# Fitting a minibinder to phage tail assembly chaperone G

This site on phage tail assembly chaperone G, from Bacillaceae, poses a mixed chemical problem. Its helices expose leucines and valines among acidic and basic side chains, so a binder must cover greasy surface without stranding charges. Our binder has 75 residues and approaches with its first and third helices.

Target: MIKLTLRNPETGKNNTYTETFVSSRHLREVVEFGTKTEKGELNEVEQLDEMITIVASAFSSENVTYDSILDGLSSNKLNETLDGIMTQILGGSDEDDESGKQKAEHTKSH

Starting binder: SREERIEEALQALALKALRLFRAVQRGEITKEEAEKVYRYIRENALIIIRESKVKEVRDIARLVLELAGRANARA

Predicted starting complex, target first:
Amino acid sequence: MIKLTLRNPETGKNNTYTETFVSSRHLREVVEFGTKTEKGELNEVEQLDEMITIVASAFSSENVTYDSILDGLSSNKLNETLDGIMTQILGGSDEDDESGKQKAEHTKSH
Amino acid sequence: SREERIEEALQALALKALRLFRAVQRGEITKEEAEKVYRYIRENALIIIRESKVKEVRDIARLVLELAGRANARA
């Protein structure tokens, strides 16, 4: 589950958006973002732009957009919030339960 | 199903690779710890690449492996 709260600039009220299903496409996008960053292909502004784009695409609501994310999050919380949602896309919303175990399984067809 | 279990394993590996990437980026992990995490990711990603019958799953596993390897090299 992924969750994002944005301030509506017209009302001043917060709206919370959730998604319970996150597709393999979004998993790919998060991993590709990390790899581009490690390759030095993105400067800091480009990294932020890609994070916003990935997060916007992960929500089905038409009210979660590039612009509404920029307008609805404080500037000093923007990077932290986007990074947290990218973690949630990968299923990491509860880090206290992640005790270092891997869930990769060796699977052979019988 | 087995493919569903592989996809769950892939998601867990992707998360571990992202956390490795961040820990290295923030200077929060030693070279020795990063190497351990990378070896775990590599071993399991290679199993997924060999075992999954879904091309997209195999492709993502290769990307996870690349991310972890580059993060480890930076550590």

Every structure here, and every gain, loss or tie, is computed rather than measured. Each mutant is built from, and compared with, the best design so far, called the incumbent. Mutations are always in the binder.

## Position 11 on helix 1

Assume we mutate glutamine 11 to tryptophan. Is binding predicted to drop? No, it is predicted to rise, and this mutant becomes the incumbent. Glutamine hydrogen-bonds to the backbone of target Ile89 and rests on Leu90. Tryptophan gives up that bond but spreads across target Val22, Ser23, Ser24, Leu27 and Leu90. The broader cover probably outweighs the lost bond.

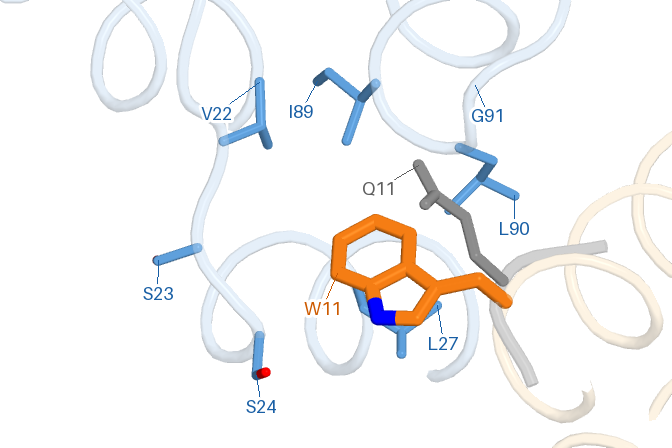
Glutamine 11 to tryptophan near target Ser24, Leu27, Ile89 and Leu90, with the old side chain gray, the new one orange and target residues blue. Only one of the repeated predictions is pictured each time, with dashes for its possible hydrogen bonds; the description keeps to bonds found in a majority of the models.

If we change tryptophan 11 to arginine, should we expect improvement? No, expect a steep decline. Arginine hydrogen-bonds to the backbone of target Val22 and still meets Leu27, but leaves Ser23, Ser24 and Leu90. As with glutamine, a backbone hydrogen bond seems a poor substitute for a wide ring.

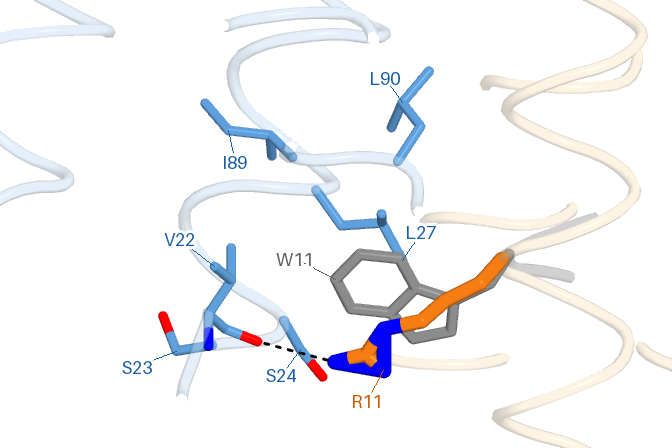
Tryptophan 11 to arginine near target Val22, Leu27 and Leu90.

## Helix 3 and the middle of helix 1

Is the predicted effect of leucine 67 to glutamine enhancing, neutral or detrimental? Strongly detrimental. Leucine, on helix 3, lies against target Gly34, and the mutant yields no reliable model of the complex. Glycine leaves a shallow patch on a helix, which plausibly suits a nonpolar cover better than an amide.

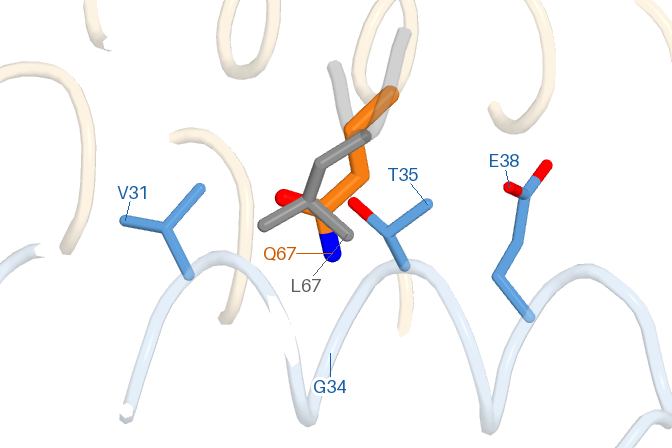
Leucine 67 to glutamine near target Val31, Gly34 and Thr35.

How do leucine 18 to tyrosine, leucine 63 to isoleucine and alanine 71 to threonine together affect the bound state? It is predicted to be stabilised, and all three are carried forward. Tyr18 keeps leucine's contacts with target Val30, Met86 and Leu90, adding Phe33 and a hydrogen bond to Asp83. Ile63 extends from target Glu32 to Arg28 and Val31, and its backbone hydrogen-bonds to Thr35. Position 71 only grazes target Glu38 either way. Fuller packing may explain the gain, but no single mutation can claim it.

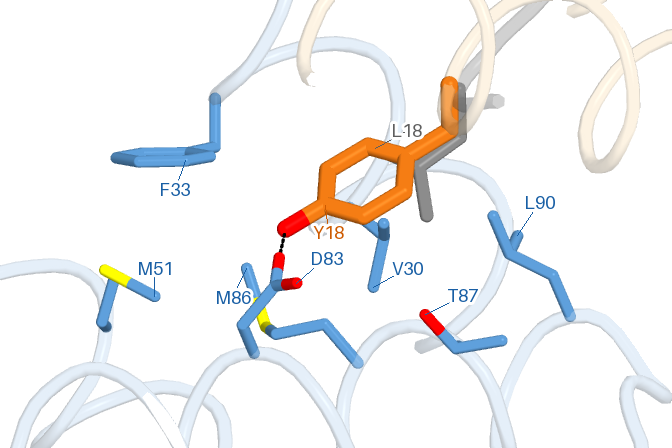
Leucine 18 to tyrosine near target Val30, Phe33, Asp83, Met86 and Leu90.

Suppose we mutate leucine 20 to phenylalanine. Is binding predicted to weaken? No, it is predicted to strengthen, giving a new incumbent. Neither side chain makes lasting contact with the target. Elsewhere, binder Arg74 regains a salt bridge to target Glu38, while binder Glu66 loses one to target Lys39 and some packing slips. These shifts do not clearly explain the gain.

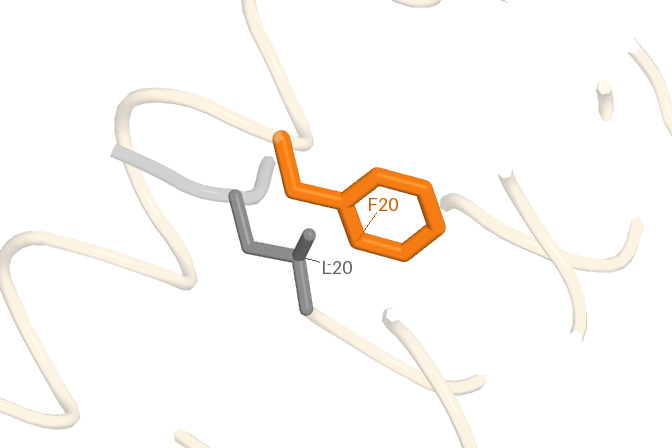
Leucine 20 to phenylalanine, with no target residue close enough to draw.

Should we expect arginine 74 to tyrosine to improve the binder? No, expect a decline. Arginine lies against target Glu38 and forms a salt bridge with it, whereas tyrosine hardly reaches it. Losing the charge pair is the likely cost.

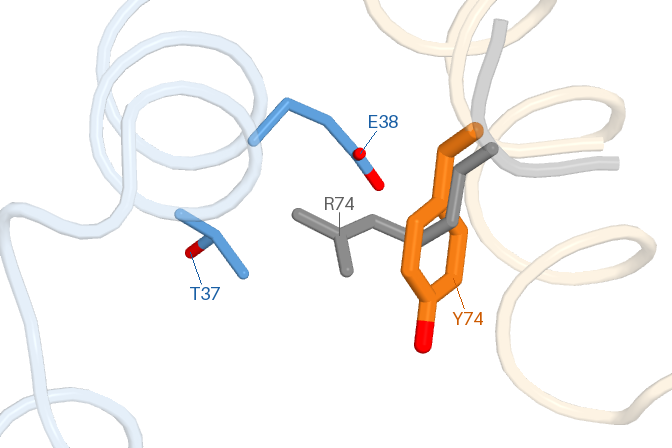
Arginine 74 to tyrosine near target Thr37 and Glu38.

## Helix 1 and the start of helix 3

How would you classify glutamate 8 to arginine, leucine 15 to glutamine and glutamate 56 to arginine, made together? Detrimental to predicted affinity. Position 8 stays clear of the target. Gln15 keeps leucine's contact with target Leu90 but loses Gly92, while Arg56 preserves the hydrogen bond to target Ser24 and adds packing there. Poorer cover at position 15 may contribute, though the effects cannot be separated.

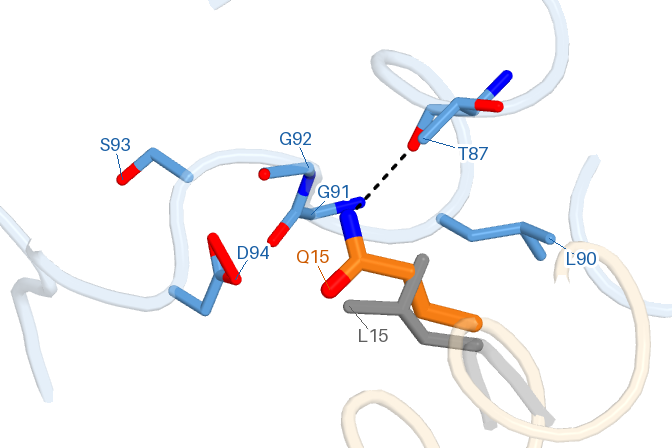
Leucine 15 to glutamine near target Leu90, Gly91 and Gly92.

What does tyrosine 18 to phenylalanine do to the bound state? It is essentially unaltered in the prediction, so tyrosine stays. Phenylalanine retains target Val30, Met86 and Leu90 but loses Asp83, hydrogen bond included. The hydroxyl therefore appears dispensable when the ring remains.

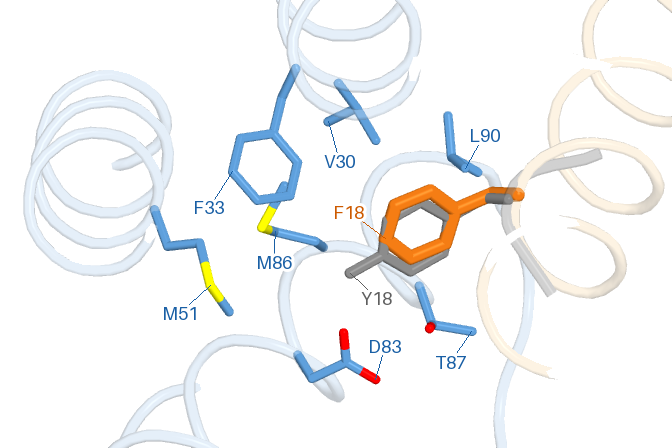
Tyrosine 18 to phenylalanine near target Val30, Asp83, Met86 and Leu90.

Assume we introduce leucine 10 to phenylalanine. Is binding predicted to drop? Yes, it is predicted to drop sharply. Both side chains rest on target Leu27, and binder Ile63 loses touch with target Arg28. The ring may fit awkwardly, but the contacts hardly account for so large a loss.

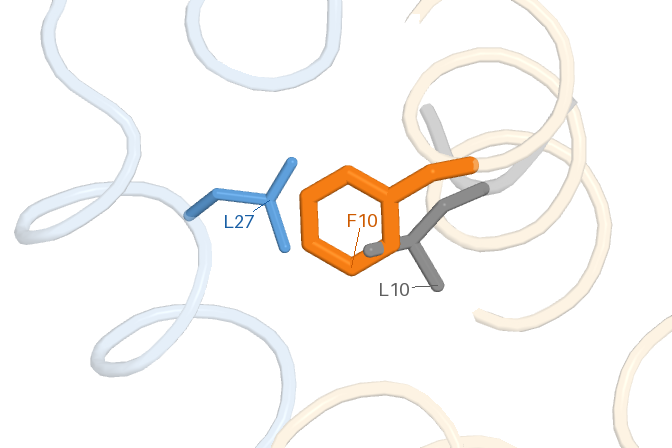
Leucine 10 to phenylalanine beside target Leu27.

If we combine arginine 5 to leucine, glutamate 8 to glutamine and arginine 19 to tryptophan, should we expect improvement? No, expect a large decline. Positions 5 and 8 have no stable target contact before or after. Arg19 brushes target Thr87, Gly92, Ser93 and Asp94, and tryptophan loses even that. Such faint contacts leave the result largely unexplained.

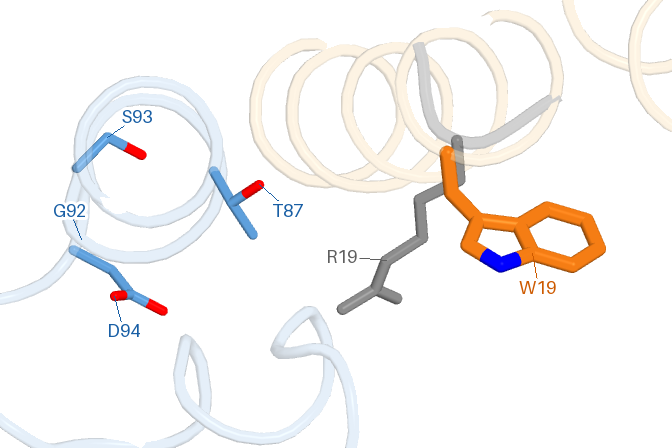
Arginine 19 to tryptophan near target Thr87, Gly92, Ser93 and Asp94.

Are alanine 14 to methionine, tyrosine 18 to isoleucine and isoleucine 60 to tyrosine jointly enhancing, neutral or detrimental? Severely detrimental, by prediction, with no dependable bound arrangement. In the incumbent, Ala14 sits just short of target Leu27, Val31 and Leu90, Ile60 meets target Leu27 and Arg28, and Tyr18 covers the patch around target Met86. Enlarging two residues may crowd the interface while the ring's removal leaves a gap, but the blame cannot be divided.

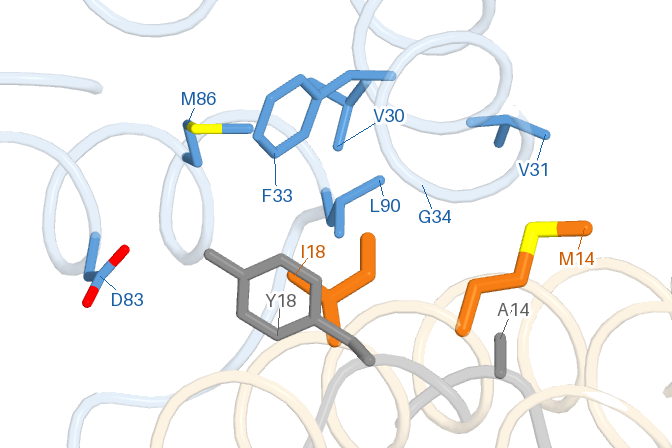
Tyrosine 18 to isoleucine and alanine 14 to methionine near target Val30, Val31, Met86 and Leu90.

## Around the target's Gly34 and Leu90, and the binder's N-terminus

How would you characterise the impact of leucine 67 to lysine? The bound state is predicted to be greatly destabilised. Where leucine covers target Gly34, lysine gives no trustworthy placement of the binder. Burying a charge against this patch is probably costly.

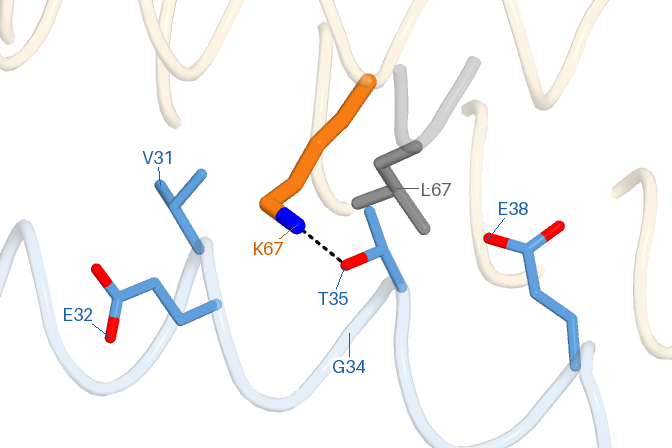
Leucine 67 to lysine near target Val31, Gly34 and Glu38.

Suppose we mutate arginine 5 to alanine. Is binding predicted to fall? No, it is predicted to stay about level, and the incumbent stands. Neither residue holds a contact with the target. A salt bridge appears between binder Asp59 and target Arg28, without evident benefit.

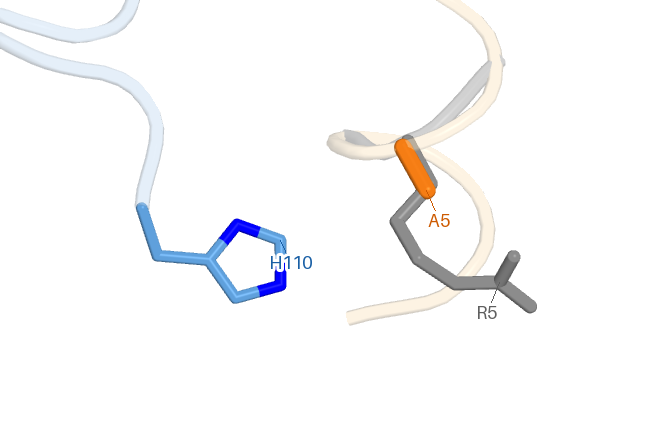
Arginine 5 to alanine, with target His110 drawn.

Should we expect phenylalanine 21 to histidine to improve the binder? No, expect no meaningful change, so phenylalanine stays. Both rings lie on target Gly34, Thr37 and Glu38. Histidine loses target Phe33 but hydrogen-bonds to Glu38, apparently an even trade at this partly polar spot.

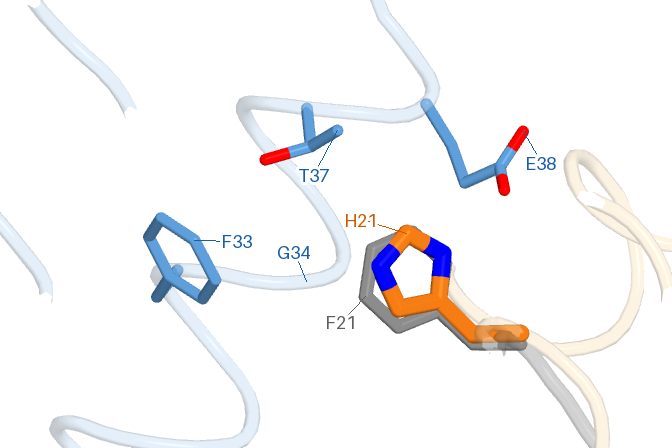
Phenylalanine 21 to histidine near target Phe33, Gly34, Thr37 and Glu38.

Does leucine 15 to histidine count as enhancing, neutral or detrimental? Detrimental to predicted affinity. Histidine touches the same target residues, Leu90 and Gly92, so the difference may lie in its polarity or shape. A preference for nonpolar cover would also fit the earlier mutant containing Gln15.

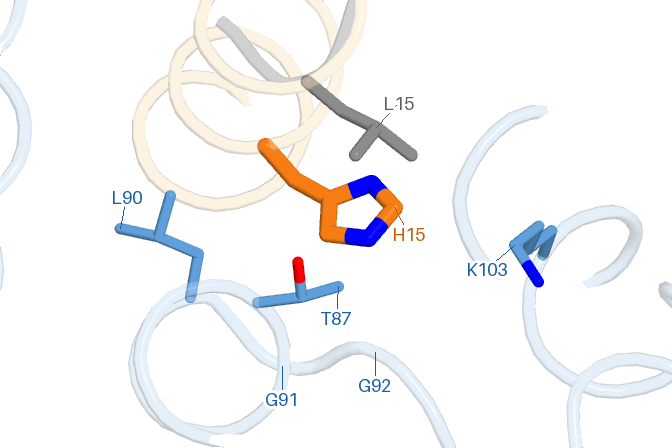
Leucine 15 to histidine near target Leu90, Gly91 and Gly92.

What happens to the bound state with alanine 14 to proline, tyrosine 18 to glutamate and phenylalanine 21 to alanine? It is predicted to be heavily destabilised, and no credible complex emerges. Proline can disrupt helix 1, glutamate puts an acid where tyrosine met target Asp83 and Leu90, and alanine removes the ring over target Gly34. Any of these could contribute.

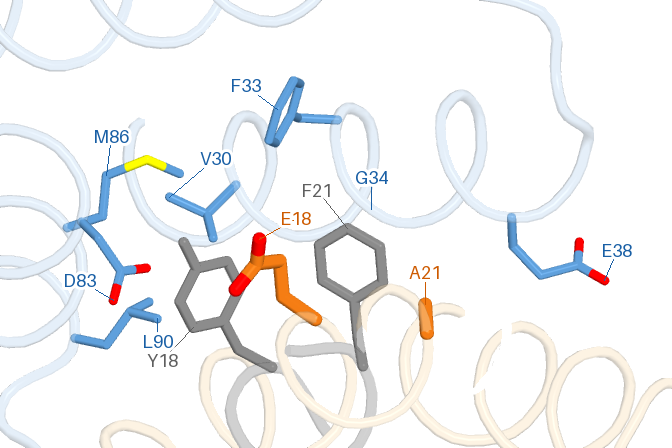
Tyrosine 18 to glutamate and phenylalanine 21 to alanine near target Val30, Phe33, Gly34, Asp83 and Leu90.

## Helix 3 opposite the target's Thr35

Assume we introduce leucine 67 to serine. Is binding predicted to drop? Yes, a large drop is predicted. Serine only skims target Gly34, Thr35 and Glu38, and binder Ile63 and Glu66 lose packing too. Glutamine, lysine and serine differ in size and charge, so their shared polarity suggests that this position needs a hydrophobic side chain.

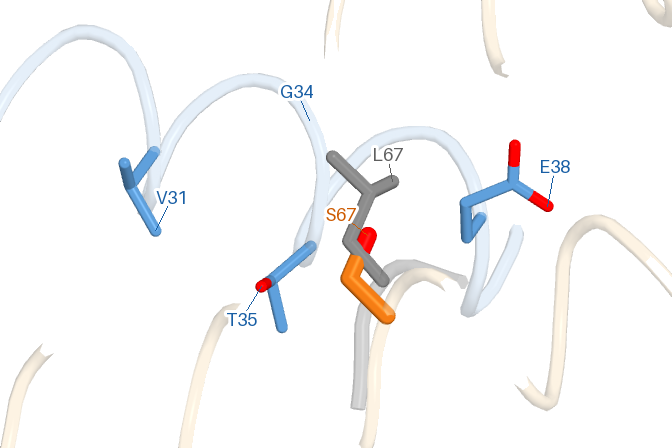
Leucine 67 to serine near target Gly34, Thr35 and Glu38.

If we change glutamate 66 to tyrosine, should we expect improvement? No, expect a decline. Tyrosine keeps the contact with target Thr35 and adds Lys39, which binder Arg70 then leaves. Removing an acid near that lysine may matter, but the contacts give no clear answer.

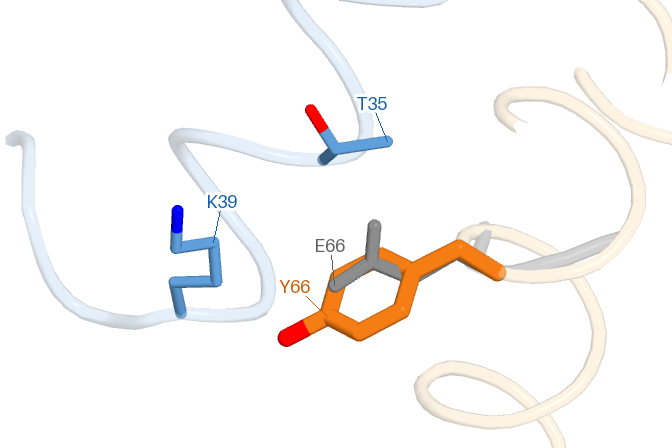
Glutamate 66 to tyrosine near target Thr35 and Lys39.

## What this target wants

The best design carries Trp11, Tyr18, Phe20, Ile63 and Thr71. It is predicted to bind far better than the start, with a confidently modelled interface.

Final binder: SREERIEEALWALALKAYRFFRAVQRGEITKEEAEKVYRYIRENALIIIRESKVKEVRDIARIVLELAGRTNARA

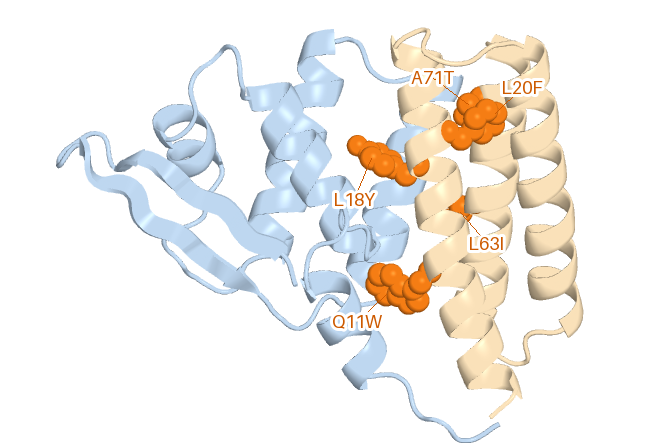
The final complex, with the target pale blue, the binder pale orange and side chains that differ from the start as orange spheres.

On helix 1, the predictions favor a broad aromatic at position 11 over target Leu27 and Leu90, flanked by leucines at 10 and 15. Position 18 takes tyrosine or phenylalanine against target Val30, Met86 and Leu90, and position 21 takes phenylalanine or histidine over target Gly34. Phe20 is favored for reasons that remain unclear.

On helix 3, they favor leucine at 67 against target Gly34, glutamate over tyrosine at 66, and arginine at 74 to pair with target Glu38. Binder Ile60, Ile63 and Val64 cover target Leu27, Arg28 and Val31, while binder Arg22 and Arg26 pair with target Asp83, though none of these is tested alone.

The predictions argue against polar residues at 15 and 67, arginine at 11 and phenylalanine at 10. Alanine 14 is best left alone for now, although its replacements come only in combinations. Overall, they favor well-fitted nonpolar cover with complementary charges at the rim, and an extra contact is no guarantee of a gain.